Engineer: The target is the anaerobic benzoate catabolism transcriptional regulator: MSPESRRSNFKKLRKQLNVSQRKVSIDLGVSENHIRNIESGRGNPDIKLLFKMAMYYRKTAEELFPDLVEEAMSQTKLKIG

The starting antibody Fv is: VH: QVQLQESGPGLVKPSETLSLTCTVSGFSLSGALWHWVRQAPGKGLEWLGVILSSGLTLYNTPFTSRLTISVDTSKNQFSLKLSSVTAADTAVYYCARLRSNGDFHWGQGTLVTVSS VL: EIVLTQSPDFQSVTPKEKVTITCRASQSVPNFLHWYQQKPDQSPKLLIKHATELESGIPSRFSGSGSGTDFTLTINSLEAEDAATYYCQQEYDLPLTFGQGTKLEIK

This is the structural model for those sequences.
Amino acid sequence: MSPESRRSNFKKLRKQLNVSQRKVSIDLGVSENHIRNIESGRGNPDIKLLFKMAMYYRKTAEELFPDLVEEAMSQTKLKIG
Amino acid sequence: QVQLQESGPGLVKPSETLSLTCTVSGFSLSGALWHWVRQAPGKGLEWLGVILSSGLTLYNTPFTSRLTISVDTSKNQFSLKLSSVTAADTAVYYCARLRSNGDFHWGQGTLVTVSS
Amino acid sequence: EIVLTQSPDFQSVTPKEKVTITCRASQSVPNFLHWYQQKPDQSPKLLIKHATELESGIPSRFSGSGSGTDFTLTINSLEAEDAATYYCQQEYDLPLTFGQGTKLEIK
């Protein structure tokens, strides 16, 4: 499962809030390119931005970035297991 | 209804570890961000940190060396440990669900006194 | 970290008067500002979210205004039950921060 397919909800969320990628970038204090890359799956937020986006969109980090949360948990099991 | 309830010792000796558990009922941990906030007597609210059900955490900067927040999904609980406590850590400690779907839920709060 | 400064720290108020509490942020927090009421020995209670949105179940005498750095909580006709401490909280950047609080007492 690719990051791009797992991150398809951001456009819907932005439309529900009536904001553009530029507005999101201004509101969160990061570059518009960074927001675009994160939404497309070509980039990842650091831990701090991940929490800020969760609060911004009123979603869990698991809902926004299931690929990042699942990967961390899978690596823990494989490493110990 | 969603309920959060803090539990743990109300008295902790200086230099020891403060340990609290928040038991969540009426809602699964996997659906929200879970926070700890404290309030020293007569003082304002201080955010300590947040945890996701996956175990990922973010702590307020002054506490990064002393604070551990953890989750036990099998018990639908999340916990706080604060090491090397002093009298300055005396406070009412709240667990909270903040901003999941716009809903806010706070526990009752529990007073922890740090005293010899 | 974003500092929220409330004004006034304390106010003694006659019932039925209009009360205004302000919150100033050290940096812009667009509309990511919330207001809480806290009564003695109780948990904080959300009043206003996103600067202006009245929370369900909160009396219409409470309202919020502002954006960016300057925010106001208004209680249009104070009731005795409104004696409490009020906090603003920003959700724009981590760490989450609260104002120092404004204590309202009834004369």
């Amino acid at each position: 499962m690719s990051p791009e397919s797992r991150r398809s909800n951001f456009k819907k969320l932005r439309k529900q809030l009536n904001v553009s990628q530029r507005k999101v970038s201004i509101d969160l204090g990061v570059s518009e390119n960074h927001i675009r890359n994160i939404e497309s799956g070509r980039g990842n937020p650091d831990i701090k931005l991940l929490f800020k986006m969760a609060m911004y969109y009123r979603k869990t980090a698991e809902e926004l970035f299931p690929d990042l949360v699942e990967e961390a948990m899978s690596q823990t099991k494989l490493k110990i297991g | 209804q969603v309920q959060l309830q803090e539990s743990g010792p109300g008295l902790v000796k200086p230099s020891e570890t403060l340990s609290l558990t928040c038991t969540v009922s009426g809602f699964s941990l996997s659906g929200a961000l879970w926070h700890w906030v404290r309030q020293a007597p007569g003082k304002g609210l201080e955010w300590l940190g947040v945890i996701l059900s996956s175990g990922l955490t973010l702590y307020n900067t002054p506490f990064t060396s002393r604070l551990t927040i953890s989750v036990d999904t099998s018990k639908n609980q999340f916990s706080l440990k604060l090491s090397s406590v002093t009298a300055a850590d005396t406070a009412v400690y709240y667990c909270a669900r903040l901003r999941s779907n716009g809903d806010f839920h706070w526990g009752q709060g529990t007073l922890v006194t740090v005293s010899s | 970290e974003i500092v929220l400064t409330q004004s006034p720290d304390f106010q003694s108020v006659t019932p039925k008067e209009k009360v205004t509490i302000t919150c100033r942020a050290s940096q812009s927090v667009p509309n990511f500002l919330h207001w809480y009421q806290q009564k003695p020995d109780q948990s904080p209670k959300l009043l206003i979210k996103h600067a202006t949105e009245l929370e369900s179940g909160i009396p219409s005498r409470f309202s919020g205004s502002g954006s960016g750095t300057d925010f106001t909580l208004t209680i249009n006709s104070l009731e005795a039950e409104d004696a409490a401490t009020y906090y603003c909280q920003q959700e724009y950047d981590l760490p989450l921060t609260f104002g120092q609080g404004t204590k309202l007492e009834i004369k």

Analyst: All structures and binding effects discussed here are predicted by computation, not measured.

Engineer: Numbering each chain sequentially, with H: for heavy and L: for light, the first round is H:S30N. The serine grazes target Thr60 and Glu62. Where does the variant land relative to the start?

Analyst: On par in predicted binding, so the start remains the parent sequence. The pose shifts and L:Leu96 leaves target Met55. Asparagine only brushes target Glu62 and Met73, probably too lightly to matter.

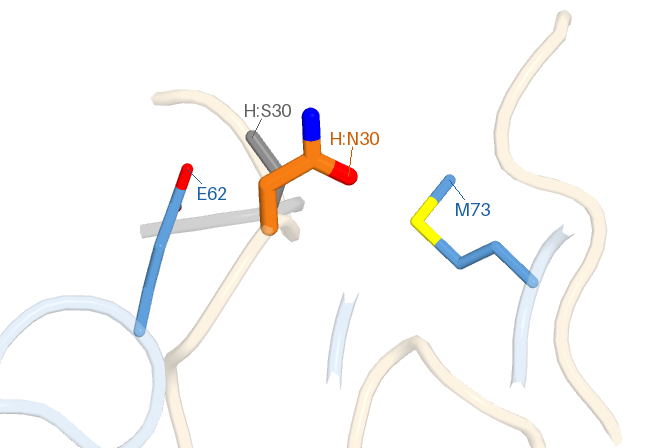
H:S30N near target Glu62 and Met73, with the old binder laid onto the new pose, the old side chain gray, the new orange and target residues blue. Dashes in these pictures mark polar contacts in a single prediction; the description keeps to bonds found in a majority of the models.

Engineer: L:Asp93 rests against target Lys52 and forms a salt bridge with it. What's the verdict on L:D93E?

Analyst: No real change is predicted. The pose shifts, but glutamate keeps the charge and the bridge, which may explain the tie.

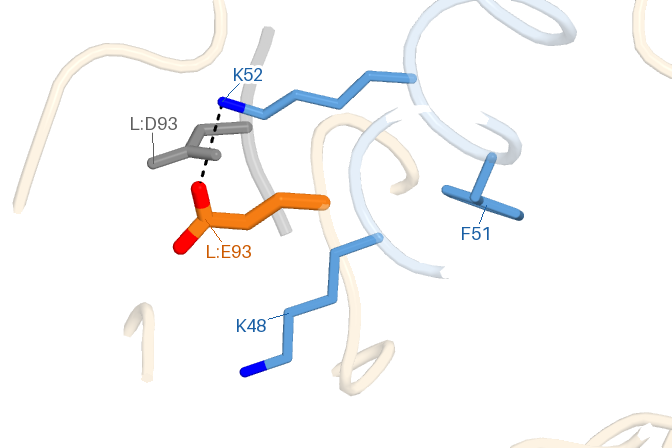
L:D93E beside target Lys48, Phe51 and Lys52.

Engineer: L:Tyr92 lies against target Asp27 and Leu28 and hydrogen-bonds to the backbone of Asp27 and Gly29. With only L:Y92F, how would affinity compare?

Analyst: It is predicted to be higher, and this becomes the parent sequence. Phenylalanine keeps only the contact with target Asp27. The contacts don't explain the gain, though perhaps the hydrogen bonds never repaid the cost of stripping water from the hydroxyl.

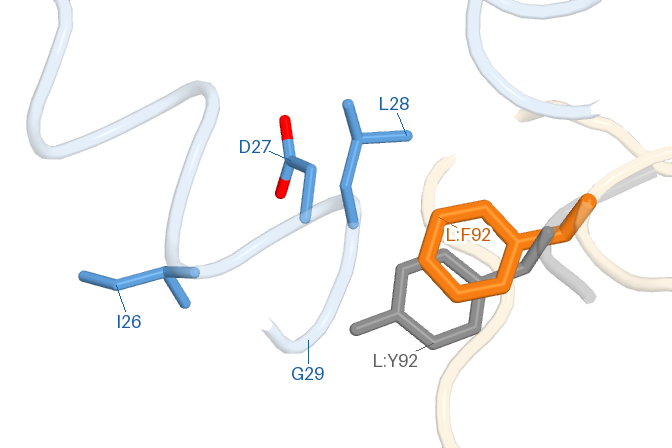
L:Y92F beside target Ile26, Asp27, Leu28 and Gly29.

Engineer: H:Val50 contacts target Phe51, and L:Phe92 target Asp27. Where does H:V50N with L:F92Q land?

Analyst: Far below the parent sequence in predicted binding, with no reliable pose. Making two hydrophobic contacts polar plausibly hurts, but the effects can't be separated.

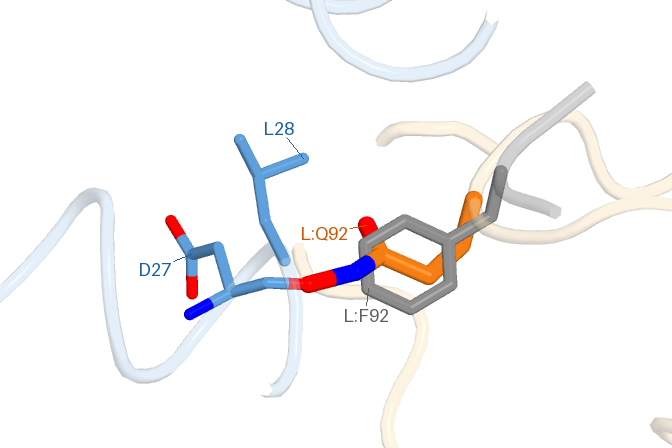
L:F92Q with target Asp27 and Leu28.

Engineer: L:Phe92 meets target Asp27, while L:Asp93 now bridges target Lys48 and Lys52. What's the verdict on L:F92W plus L:D93T?

Analyst: Unfavorable, with much weaker binding predicted and no trustworthy pose. The larger ring, the lost charge or both could be responsible.

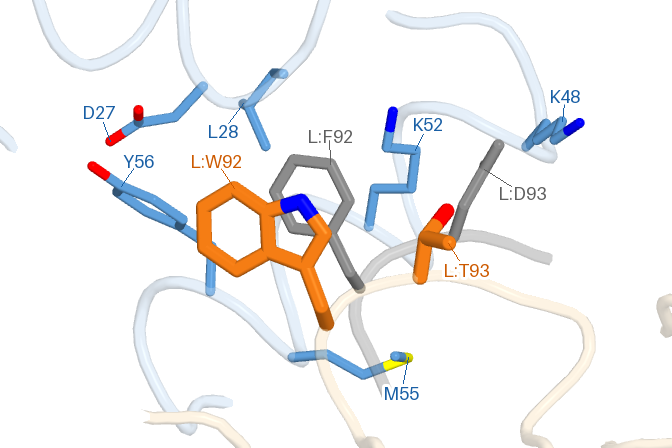
L:F92W and L:D93T with target Asp27, Leu28, Lys48, Lys52, Met55 and Tyr56.

Engineer: L:Phe32 sits against target Tyr56. Imagine changing only L:F32L. How would affinity compare?

Analyst: Expected affinity is comparable, so phenylalanine stays. Leucine meets target Asp27 instead. Elsewhere, gains such as a backbone hydrogen bond from H:Ser54 to target Glu62 may offset L:Leu94 leaving target Phe51.

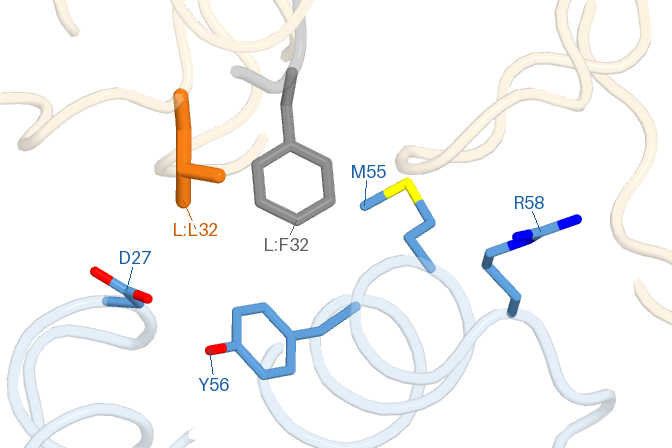
L:F32L among target Asp27, Met55, Tyr56 and Arg58.

Engineer: H:Ser54 touches target Met73, and L:Asp93 pairs with the two target lysines. Where does H:S54L with L:D93I land?

Analyst: Far below the parent sequence, by prediction, and the pose is too uncertain to read. Isoleucine cannot pair with those positive charges, but the bulkier leucine could also contribute.

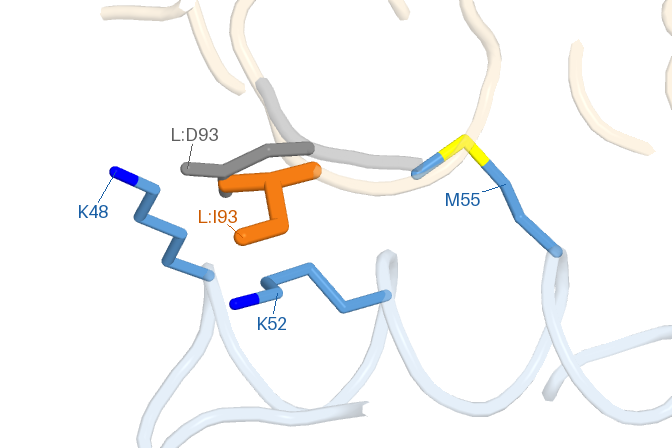
L:D93I laid onto the earlier design's pose, with target Lys48, Lys52 and Met55.

Engineer: In the first CDR of each chain, H:Leu33 contacts target Phe51 and L:Pro30 hardly reaches target Asp27. What's the verdict on H:L33F with L:P30L?

Analyst: Favorable: stronger predicted binding, and both enter the parent sequence. H:Phe33 covers target Phe51, Ala54 and Met55, while L:Leu30 meets target Asp27 and Tyr56. The pose shifts, bringing H:Leu98 onto target Phe51 and Met55 as H:Val50, H:Leu52 and H:Leu58 leave Phe51. The ring seems to suit this hydrophobic helix face, though this round isolates neither mutation.

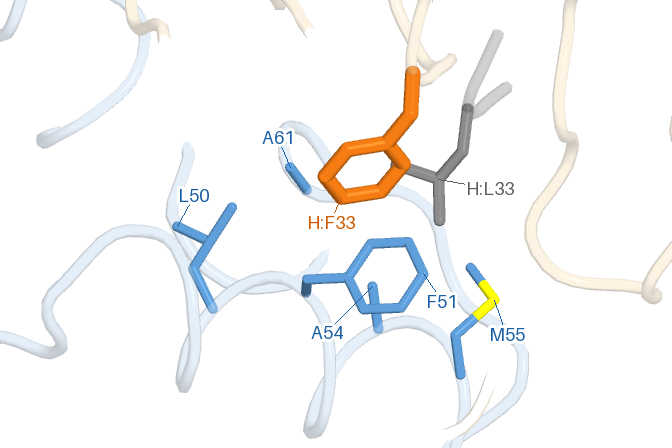
H:L33F with target Leu50, Phe51, Ala54, Met55 and Ala61.

Engineer: H:Leu52 now leans on target Ile47. How would affinity compare with H:L52Y alone?

Analyst: It is computed to be lower. Tyrosine meets target Ala61 instead, H:Phe33 loses target Ala54, and H:Leu98 loses target Phe51 and Met55. The added bulk probably disturbs the central packing.

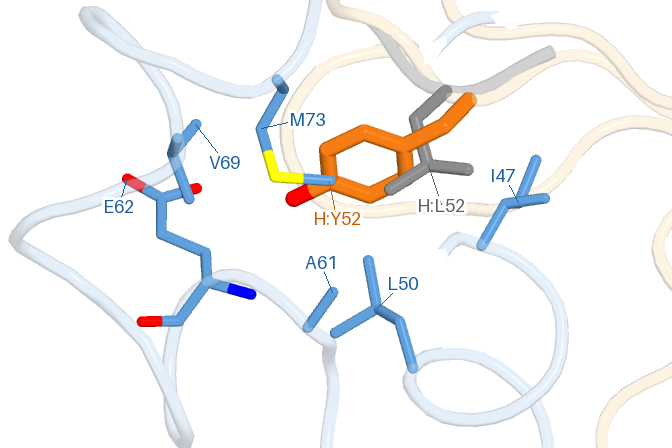
H:L52Y with target Ile47, Leu50, Ala61, Glu62, Val69 and Met73.

Engineer: H:Phe33 spans target Phe51, Ala54 and Met55. Where does H:F33I land?

Analyst: Below the parent sequence in modelled binding. Isoleucine keeps only target Phe51, H:Leu98 comes off the helix, and L:Leu30 loses target Tyr56. Like the earlier leucine, it seems to lack the ring's reach.

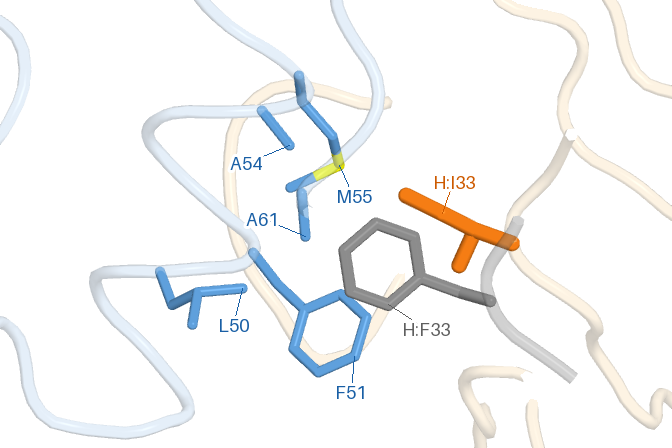
H:F33I with target Leu50, Phe51, Ala54, Met55 and Ala61.

Engineer: H:Ser100 in CDR-H3 lies along target loop residues Arg58 and Lys59, and L:Asp93 bridges target Lys48 and Lys52. What's the verdict on H:S100T with L:D93S?

Analyst: No real change in predicted binding, so neither is kept. Threonine adds target Ala54 and Met55, while the salt bridges vanish, along with L:Leu94's backbone hydrogen bond to target Lys48. A gain may be cancelling a loss.

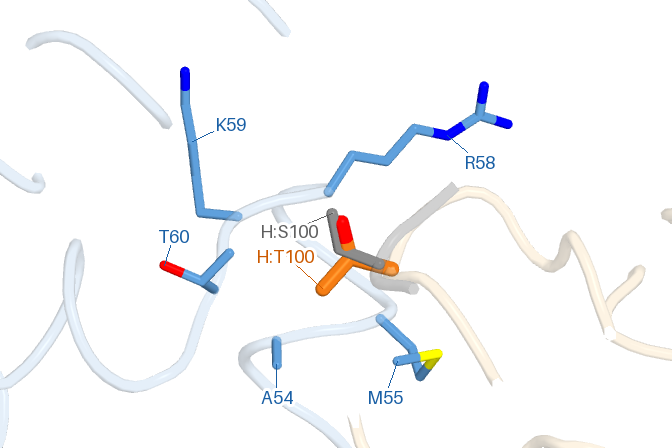
H:S100T with target Ala54, Met55, Arg58, Lys59 and Thr60.

Engineer: L:Glu91 in CDR-L3 just skims target Phe51 and Met55. Suppose the only mutation is L:E91L. How would affinity compare?

Analyst: Predicted affinity is much higher, making this the parent sequence. Leucine also just skims those residues, and H:Ser100 gains target Met55, so contacts explain little. The likely benefit is removing a charge from hydrophobic surroundings, where it is costly to bury.

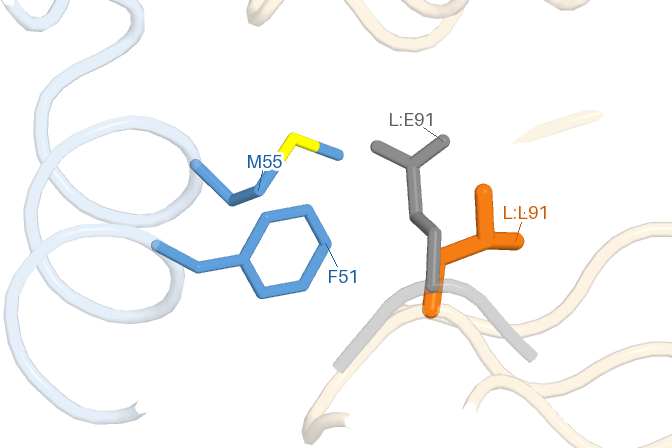
L:E91L near target Phe51 and Met55.

Engineer: H:Ser30 lightly touches target Glu62. Where does H:S30Y land?

Analyst: On par in the predictions, so serine stays. Tyrosine makes fuller contact with target Glu62, but as with asparagine, the position appears to matter little.

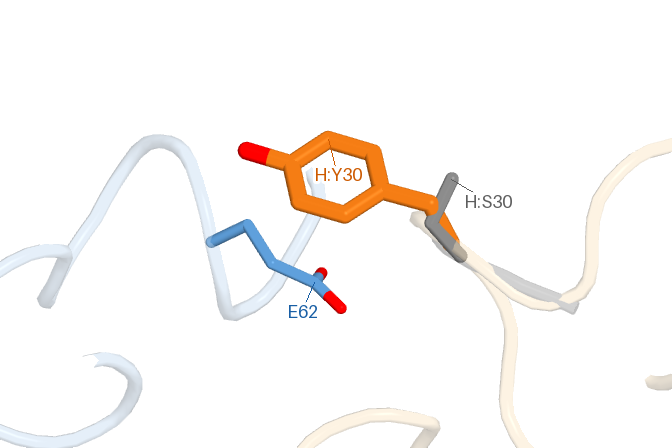
H:S30Y beside target Glu62.

Engineer: L:Leu30 rests on target Asp27 and Tyr56. What's the verdict on L:L30M?

Analyst: Computed binding is about the same, and leucine stays. Methionine keeps both contacts, although L:Phe92 loses one with target Lys52. Either hydrophobic side chain seems adequate.

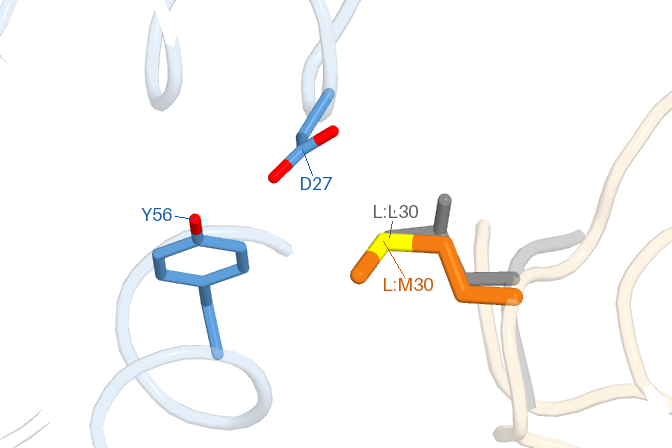
L:L30M beside target Asp27 and Tyr56.

Engineer: H:Gly31 hydrogen-bonds through its backbone to target Glu62, and L:Asp93 bridges target Lys48 and Lys52. How would affinity compare with H:G31I plus L:D93T?

Analyst: It is expected to be lower. Isoleucine meets target Ala61 and Val69 without that hydrogen bond, and threonine only grazes target Lys52. H:Phe33 also loses target Ala54. New packing apparently fails to cover the losses, but neither mutation can be singled out.

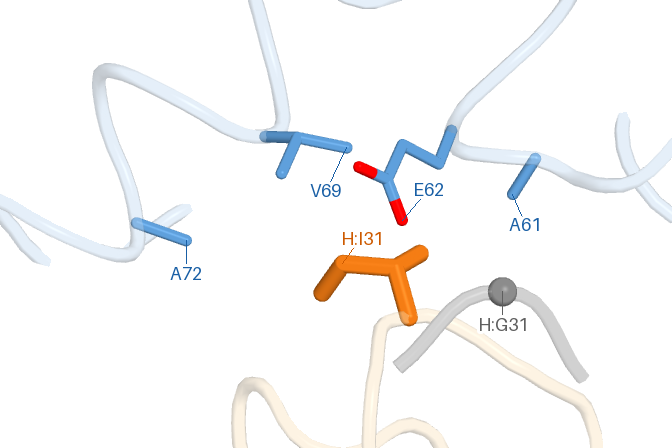
H:G31I with target Ala61, Glu62, Val69 and Ala72, the old binder laid onto the new pose.

Engineer: Which design ranks best overall?

Analyst: The one carrying H:L33F, L:P30L, L:E91L and L:Y92F, with a confidently modelled interface and predicted binding far above the start: VH: QVQLQESGPGLVKPSETLSLTCTVSGFSLSGAFWHWVRQAPGKGLEWLGVILSSGLTLYNTPFTSRLTISVDTSKNQFSLKLSSVTAADTAVYYCARLRSNGDFHWGQGTLVTVSS VL: EIVLTQSPDFQSVTPKEKVTITCRASQSVLNFLHWYQQKPDQSPKLLIKHATELESGIPSRFSGSGSGTDFTLTINSLEAEDAATYYCQQLFDLPLTFGQGTKLEIK

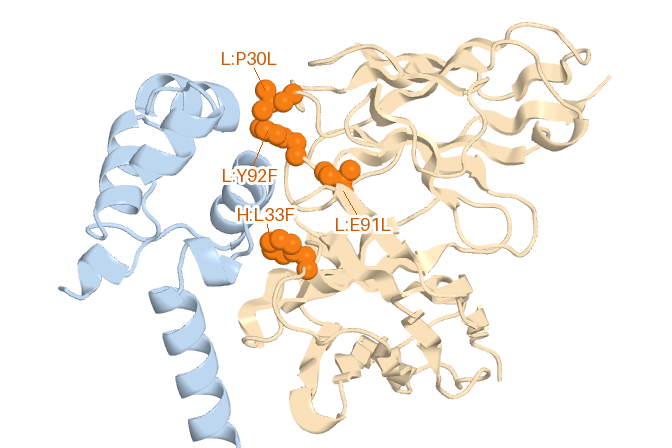
The final complex, with the target pale blue, the binder pale orange and side chains that differ from the start as orange spheres.

Engineer: What does this target want from a binder?

Analyst: The predictions favor nonpolar side chains around the target helix bearing Phe51, Ala54 and Met55: aromatic H:Phe33, supported by H:Leu98, L:Leu94 and L:Leu96, with L:Leu91 in place of an acid. Near target Asp27, Leu28 and Tyr56, they favor L:Phe92 over tyrosine and accept L:Leu30 or methionine.

Polar contacts surround that patch. L:Asp93 pairs with target Lys48 and Lys52, L:His50 and L:Glu53 engage target Arg58, and the H:Gly31 backbone bonds to target Glu62. Keeping an acid at L:Asp93 looks prudent, though its charge is only ever removed alongside another mutation, and one such pair ties.

The predictions argue against replacing H:Phe33 with isoleucine or H:Leu52 with tyrosine. Glutamine or tryptophan in place of L:Phe92 is also suspect, although that evidence comes only from paired mutations.